Side-chain swaps in a nanobody against a Ureaplasma diversum NusB/RsmB/TIM44 domain-containing protein

Target sequence: MRTQWQKRVKLFQFSYAFLQNKNDPLKMVENALLHFDFSDEWLKAAEFVIAECDQIINLIKPFLNTNWSWERLSLVDRSLLIAAYAESIIIKTPKDVLIDQTIITAKNFGDAISFQYINAILDRLIK

Starting nanobody: QVQLQESGGGLVQPGGSLRLSCAASGTNFSGSSAGWYRQAPGKERELVASILYFGKTLYAESVEGRFTISRDNVKNTLYLQMNSLKPEDTAMYYCRDLDDGSWGQGTQVTVSS

Here is the predicted structure of the unmutated complex.
Amino acid sequence: MRTQWQKRVKLFQFSYAFLQNKNDPLKMVENALLHFDFSDEWLKAAEFVIAECDQIINLIKPFLNTNWSWERLSLVDRSLLIAAYAESIIIKTPKDVLIDQTIITAKNFGDAISFQYINAILDRLIK
Amino acid sequence: QVQLQESGGGLVQPGGSLRLSCAASGTNFSGSSAGWYRQAPGKERELVASILYFGKTLYAESVEGRFTISRDNVKNTLYLQMNSLKPEDTAMYYCRDLDDGSWGQGTQVTVSS
């Protein structure tokens, strides 16, 4: 049995793995099924990341402040943003819950410095 | 109960073409992600083509440009068009509904001169 938080962490970890393996998307479909053991709507969220990653990145870029570029974000931060967006579209987690839970994931897997700008980006990105 | 039935396999010469079909009941391919796997003797099944639930298609490098996955939502049928077949493509081919994990019974493809 898995909680929503555990499923959210898996989507973040999957997005991290996908960003390192973008050249082999069919392999990542296998990883979503077998290694990450996604099911139901969370499998669809993982597939959305596989299929739409570049479009998601393009949606995020306008909300980066003038001192940041996508390439300067850590892989963890990129993965948090991609996973959060995919969850908002596919799982439809309410915005306030999604942002709060993404910050919790960031605290468990990222540096404390990233929390403020992730919150600001998601607040503008998620409707 | 989900049931998947493959057809269209056979013996073909190198360079030839085949079109595999997978008719489904108890599931709706238009709302699911689906794929074609193959298993050569002594090897594990491998995913060679997938169509995701919103229509994006993905292929293994070994078949890219030669195989085309598609589906017909009216007939609830998944297809694999296989062109420029090579002896290395010889395998039992299976369709699979990726959302529920159901497998078909398989159809044999043999590429031999």
């Amino acid at each position: 049995m898995r909680t929503q938080w555990q499923k959210r962490v898996k989507l973040f970890q999957f997005s991290y793995a996908f960003l390192q393996n973008k050249n082999d998307p069919l392999k990542m479909v296998e990883n979503a099924l077998l290694h990450f053991d996604f099911s139901d709507e969370w499998l669809k969220a993982a597939e959305f990341v596989i299929a739409e990653c570049d479009q998601i990145i393009n949606l995020i870029k306008p909300f980066l402040n003038t001192n940041w570029s996508w390439e300067r974000l850590s892989l963890v931060d990129r993965s948090l943003l991609i996973a959060a967006y995919a969850e908002s579209i596919i799982i439809k987690t309410p915005k306030d819950v999604l942002i709060d839970q993404t910050i919790i994931t960031a605290k468990n897997f990222g540096d404390a410095i990233s929390f403020q700008y992730i919150n600001a980006i998601l607040d503008r990105l998620i409707k | 109960q989900v049931q998947l039935q493959e057809s269209g396999g056979g013996l073909v010469q190198p360079g030839g073409s085949l079109r595999l079909s997978c008719a489904a009941s108890g599931t709706n391919f238009s709302g699911s992600s689906a794929g074609w796997y193959r298993q050569a003797p002594g090897k594990e099944r491998e995913l060679v083509a997938s169509i995701l639930y919103f229509g994006k298609t993905l292929y293994a490098e070994s078949v890219e440009g030669r195989f085309t996955i598609s589906r017909d939502n009216v007939k609830n049928t998944l297809y694999l068009q296989m062109n420029s077949l090579k002896p290395e493509d010889t395998a039992m081919y299976y369709c699979r509904d990726l959302d529920d994990g159901s497998w078909g019974q398989g159809t044999q493809v043999t590429v031999s001169s």

The site is helical. The target's Pro25, Leu26, Val29, Leu33, Phe48 and Ala51 offer nonpolar surface beside its charged Glu30, Lys44 and Glu47. The nanobody meets them with all three binding loops (CDRs) and framework Leu47. Numbering is sequential along each chain, with no antibody scheme applied.

All structures and binding effects here come from computation rather than measurement. Every swap is in the binder, and each variant is compared with the reference, the best design so far.

1. In CDR2, Tyr53 touches target Lys44, Lys56 meets target Ala51, and Leu58 rests on target Pro25 and Leu26. Do Y53W, K56M and L58F weaken the interaction? Yes, it is predicted to weaken greatly, and the starting design stays the reference. No reliable pose emerges, though the larger rings may crowd the interface.

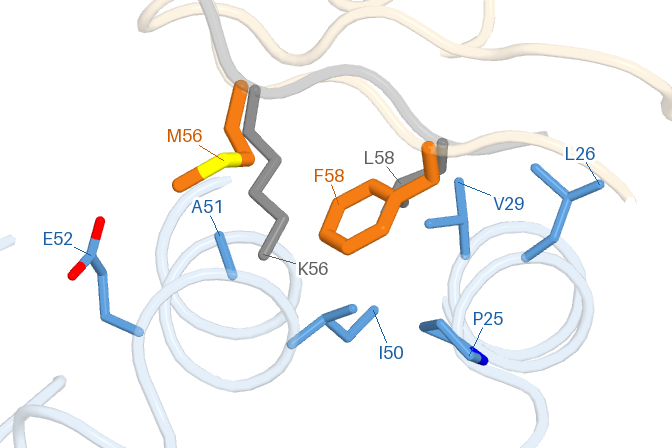
L58F and K56M near target Pro25, Leu26 and Ala51, with old side chains gray, new ones orange and target residues blue. These views use one predicted model apiece and draw its polar contacts as dashes; the description keeps to bonds found in a majority of the models.

2. Consider S33P with L58F, where CDR1's Ser33 hydrogen-bonds to target Glu47 and Leu58 covers target Pro25 and Leu26. Does the pair raise, lower or preserve binding? It sharply lowers predicted binding. The nanobody's placement becomes uncertain. Proline lacks serine's hydroxyl and constrains the backbone, but either swap could be responsible.

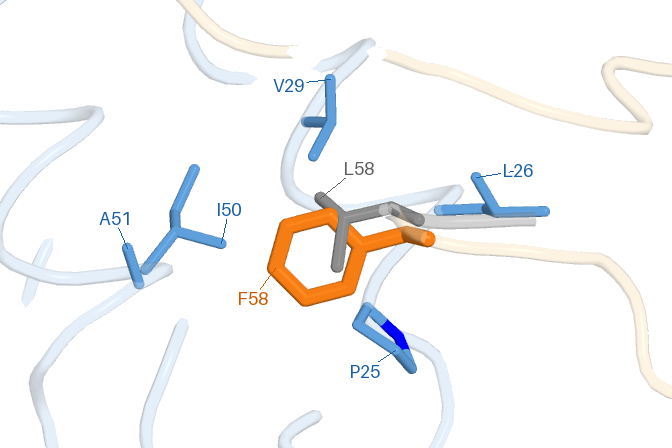
L58F beside target Pro25, Leu26 and Val29.

3. Leu52 and Tyr53 lie against target Glu47 and Lys44, respectively. Would the L52V, Y53D variant be a stronger or weaker candidate? Much weaker, the prediction suggests. There is no dependable pose to inspect, but valine shortens the reach, and aspartate might be repelled by Glu47.

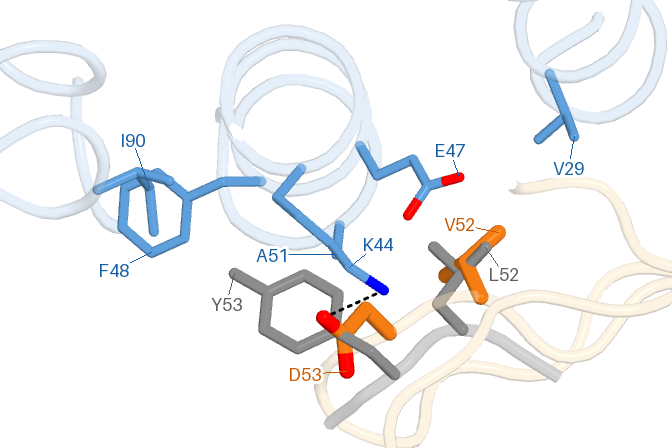
Y53D and L52V near target Lys44, Glu47 and Phe48.

4. Leu58 contacts target Pro25 and Leu26, while CDR3's Asp99 sits near the like-charged target Glu47. Do L58G and D99Y leave affinity intact? No, predicted affinity drops steeply. No clear binding arrangement remains. Losing leucine's packing may outweigh any relief of repulsion, or tyrosine may fit poorly.

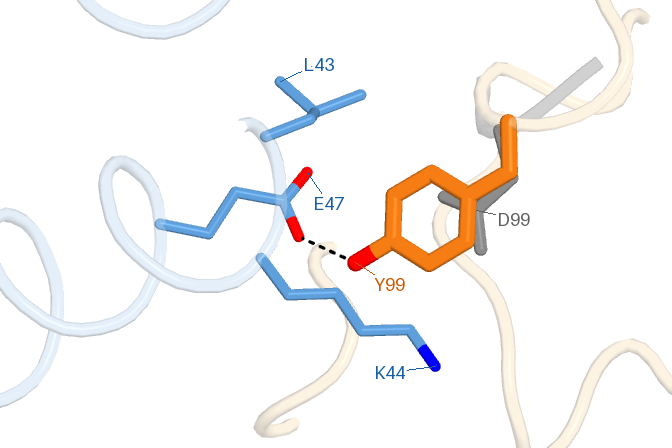
D99Y beside target Leu43, Lys44 and Glu47.

5. Ser33 bonds to target Glu47, Phe54 leans on target Phe48, and Leu58 meets target Pro25 and Leu26. What do S33F, F54L and L58W mean for engagement? Far weaker engagement is expected. The model settles on no convincing pose, perhaps because bulky rings replace both a small hydrogen-bond donor and a leucine.

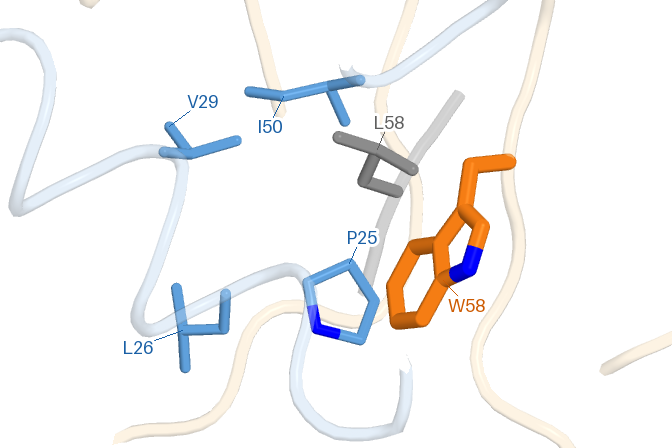
L58W near target Pro25, Leu26, Val29 and Ile50.

6. Ser32 and Ala34 in CDR1 have no steady target contact, while Tyr53 touches target Lys44. Do S32N, A34L and Y53F weaken the interaction? No, the modelled interaction tightens, and this variant becomes the reference. Phe53 keeps Lys44 and adds target Ile90. Binder Tyr37 gains target Glu30, and binder Phe54 gains target Glu52. A ring without a hydroxyl may suit nonpolar Ile90, though the CDR1 swaps could also help by reshaping their loop.

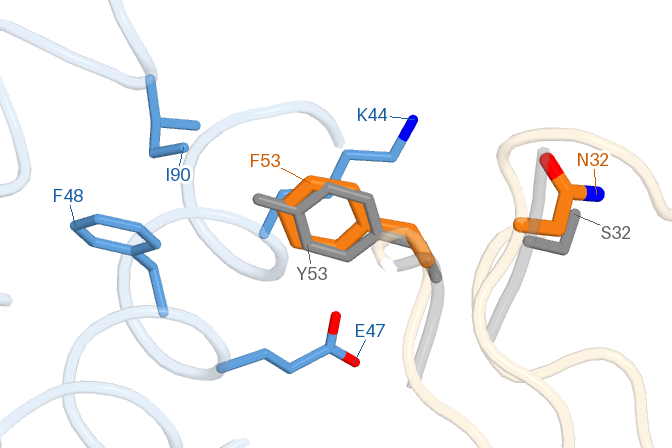
Y53F and S32N with target Lys44, Glu47 and Ile90.

7. Consider F54I with D100T, where Phe54 touches target Phe48, Ala51 and Glu52, and CDR3's Asp100 has no lasting target partner. Is binding raised, lowered or preserved? Predicted binding rises substantially, and both swaps join the reference. Ile54 retains Phe48 and Glu52, while Thr100 makes no steady contact. Binder Leu52 gains target Ile50 and Ala51, and Phe53 gains target Glu47, although Tyr37 leaves target Glu30. The smaller isoleucine may let CDR2 settle closer, and shedding a negative charge may suit this glutamate-rich site.

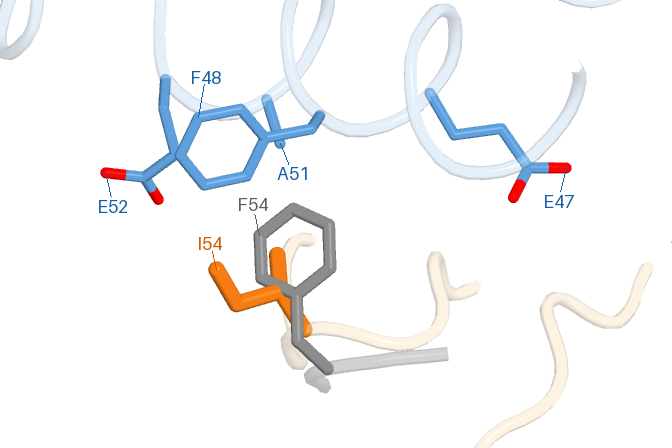
F54I beside target Phe48, Ala51 and Glu52.

8. Asn32 grazes target Lys44, Lys56 meets target Ala51, and Leu58 covers target Pro25 and Leu26. Would N32W, K56L and L58Y make a stronger or weaker candidate? A far weaker one, by prediction. Its contacts cannot be assigned reliably. An aromatic ring at 58 again accompanies a loss, suggesting limited room without proving it.

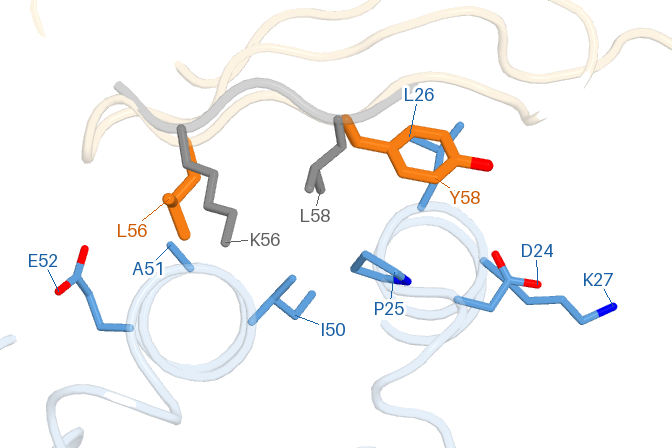
L58Y and K56L, laid onto the earlier design's pose, near target Pro25, Leu26 and Ala51.

9. Phe53 touches target Lys44, Glu47 and Ile90, Ile54 meets target Phe48 and Glu52, and Asp99 rests on Lys44 near Glu47. Do F53Y, I54G and D99E leave affinity intact? No, computed affinity falls sharply. Tyr53 keeps Lys44 and forms a backbone hydrogen bond to Glu47 but loses Ile90. Gly54 has no steady contact, and Glu99 still faces Glu47's like charge. Binder Gly31 loses its backbone bond to Lys44, and Leu52 trades target Ala51 for Val29. Reduced CDR2 packing is a plausible cause.

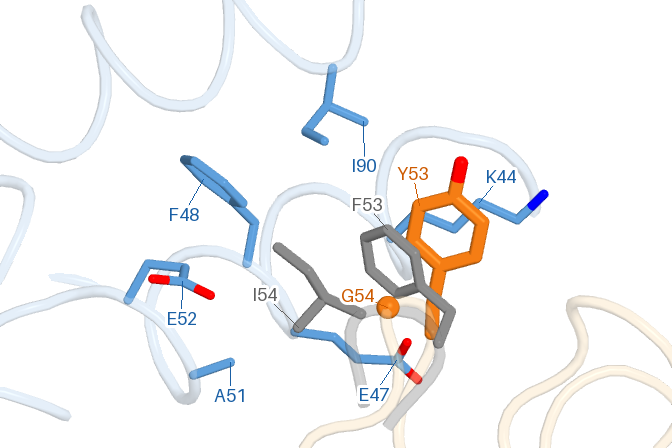
F53Y and I54G near target Lys44, Phe48, Glu52 and Ile90.

10. Phe53 spans target Lys44, Glu47 and Ile90, Ile54 touches target Phe48 and Glu52, and Leu58 meets target Pro25 and Leu26. What follows from F53I, I54K and L58I? Much weaker engagement is predicted. Lys54 and Ile58 keep their predecessors' partners, whereas Ile53 touches only Phe48. That points toward the missing ring, though the other swaps may contribute.

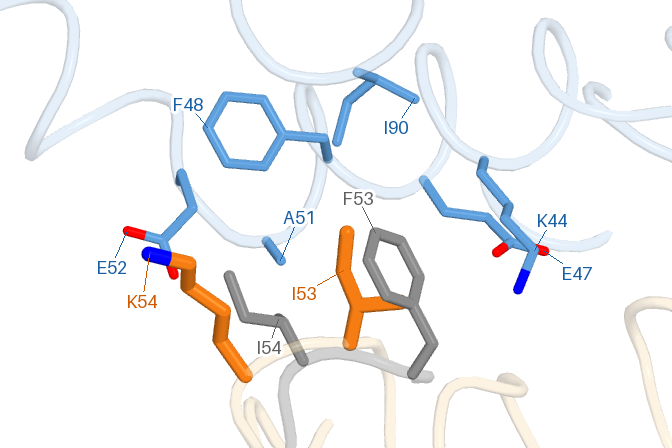
F53I and I54K with target Phe48, Glu52 and Ile90.

11. Phe53 contacts target Lys44, Glu47 and Ile90, Ile54 contacts target Phe48 and Glu52, and Asp99 adjoins Lys44. Do F53K, I54D and D99L weaken the interaction? Yes, severely in the model. No trustworthy pose results. Charged groups are costly to bury where nonpolar ones sit, and Asp54 might also repel Glu52.

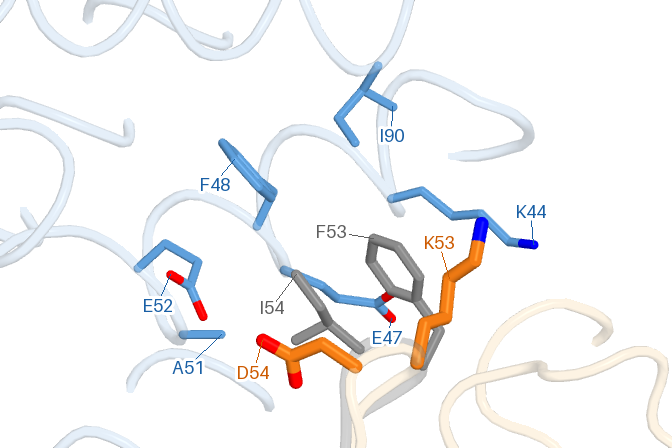
F53K and I54D, laid onto the earlier design's pose, near target Lys44, Phe48 and Glu52.

12. Consider N32S, S33W and L58I, where Asn32 brushes target Lys44, Ser33 bonds to target Glu47, and Leu58 touches target Pro25 and Leu26. Does binding rise, fall or hold? It is predicted to fall a long way. The pose is unresolved. Tryptophan probably cannot reproduce serine's hydrogen bond in the same space, consistent with the proline and phenylalanine variants at 33.

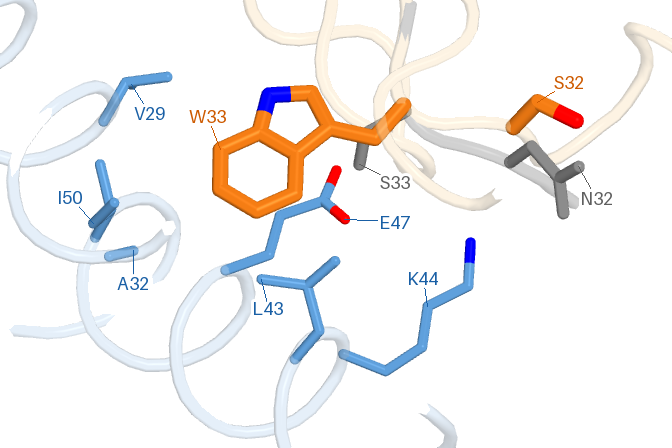
S33W and N32S near target Leu43, Lys44 and Glu47.

13. Ile54 sits against target Phe48 and Glu52, and CDR3's Leu98 against target Leu33. Would the I54V, L98I variant be stronger or weaker? Neither; it is predicted to be about equivalent, so the reference stands. Ile98 keeps Leu33, while Val54 only skims target Phe48, Ala51 and Glu52. Retaining branched, nonpolar side chains may explain the tolerance.

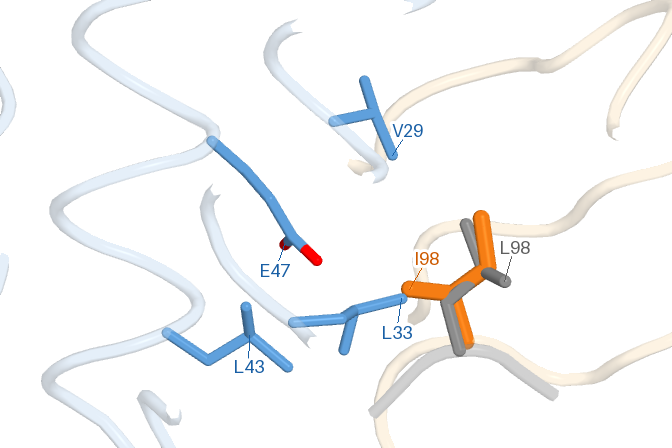
L98I beside target Val29, Leu33 and Leu43.

14. Phe53 rests on target Lys44, Glu47 and Ile90, and Asp99 touches Lys44 near Glu47. Do F53L and D99S leave affinity intact? No, modelled affinity drops heavily. Leu53 exchanges Ile90 for target Leu43 and adds a backbone hydrogen bond to Glu47, while Ser99 just brushes Leu43. Binder Ile54 gains Lys44, and Lys56 forms a salt bridge with target Glu52. However, binder Gly31 loses its bond to Lys44, and Leu52 leaves target Ile50 and Ala51. The new contacts apparently cannot repay those losses.

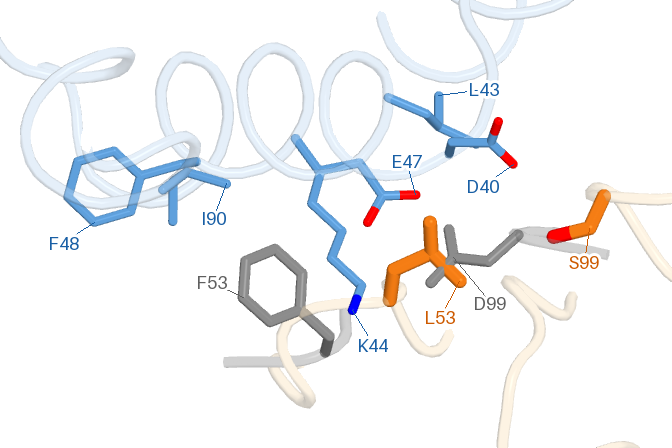
F53L and D99S near target Leu43, Lys44, Glu47 and Ile90.

15. Leu52 covers target Ile50 and Ala51, Ile54 meets target Phe48 and Glu52, and Asp99 touches target Lys44. How do L52G, I54H and D99L affect engagement? It is expected to be far weaker. Gly52 only grazes target Glu47, His54 lightly touches Phe48, Ala51 and Glu52, and Leu99 lies against target Asp40. Thinner CDR2 packing likely outweighs any benefit from removing the charge at 99.

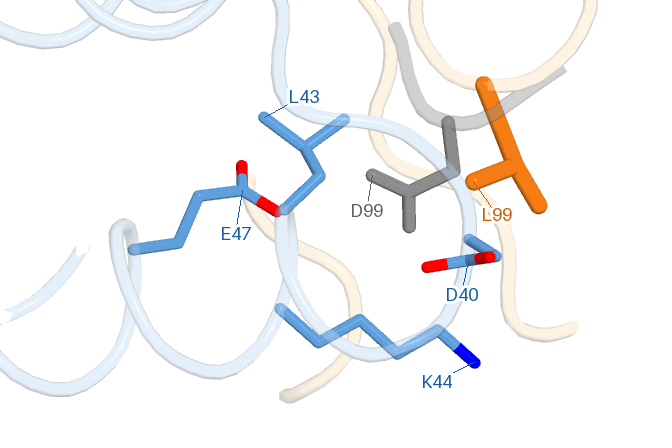
D99L with target Asp40, Lys44 and Glu47.

16. Leu34 in the binder has no steady target contact, Phe53 meets target Lys44, Glu47 and Ile90, and Leu98 touches target Leu33. Do L34A, F53S and L98F weaken the interaction? Yes, the predicted loss is large. Ala34 stays out of steady contact, Ser53 hydrogen-bonds to Glu47, and Phe98 adds target Val29. Meanwhile, binder Gly31, Leu47 and Leu52 lose target Lys44, Glu30 and Ile50, respectively. A hydrogen bond seems a poor substitute for the ring, though its effect is not isolated.

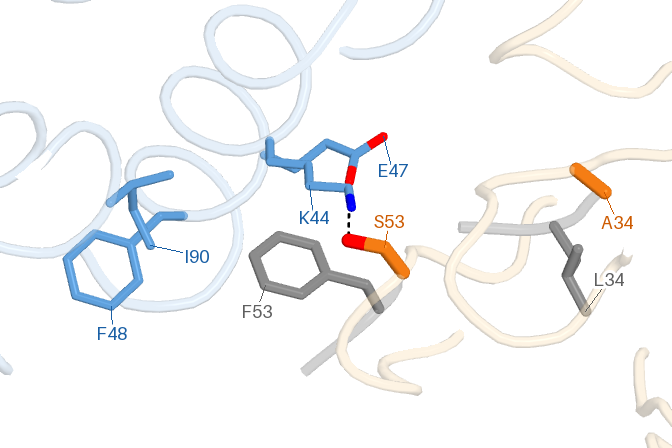
F53S and L34A near target Lys44, Glu47 and Ile90.

The best design overall carries S32N, A34L, Y53F, F54I and D100T. It has a confidently modelled interface and is predicted to bind far better than the start.

Final nanobody: QVQLQESGGGLVQPGGSLRLSCAASGTNFSGNSLGWYRQAPGKERELVASILFIGKTLYAESVEGRFTISRDNVKNTLYLQMNSLKPEDTAMYYCRDLDTGSWGQGTQVTVSS

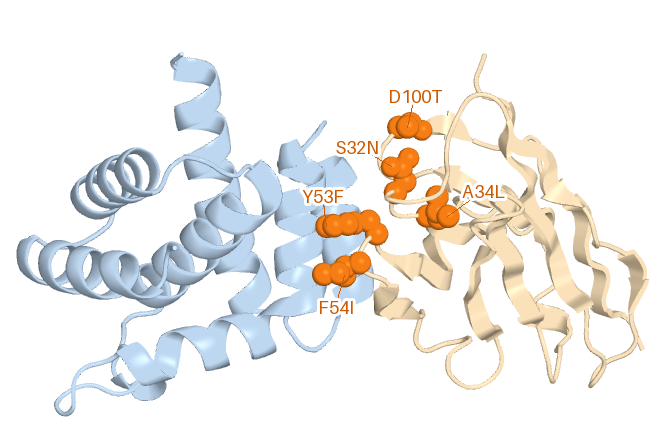
The whole final complex, with the target pale blue, the binder pale orange and side chains that differ from the start as orange spheres.

The predictions favor a largely nonpolar CDR2 face: Leu52 on target Ile50 and Ala51, Phe53 across target Lys44, Glu47 and Ile90, a branched residue such as Ile54 on target Phe48 and Glu52, and Leu58 on target Pro25 and Leu26. Binder Leu47 extends the packing to target Leu26, Val29 and Glu30, and leucine or isoleucine at 98 covers target Leu33. The favored designs also keep hydrogen bonds from small Ser33 to target Glu47 and from the Gly31 backbone to target Lys44.

Because the swaps come in groups, lessons about single positions are inferences. The predictions disfavor variants with proline or bulk at 33, aromatic rings at 58, glycine at 52, 54 or 58, charges at 53 or 54, or a replacement for Phe53. Even Asp99 appears worth keeping despite its like-charged neighbor, since every variant that replaces it fares far worse.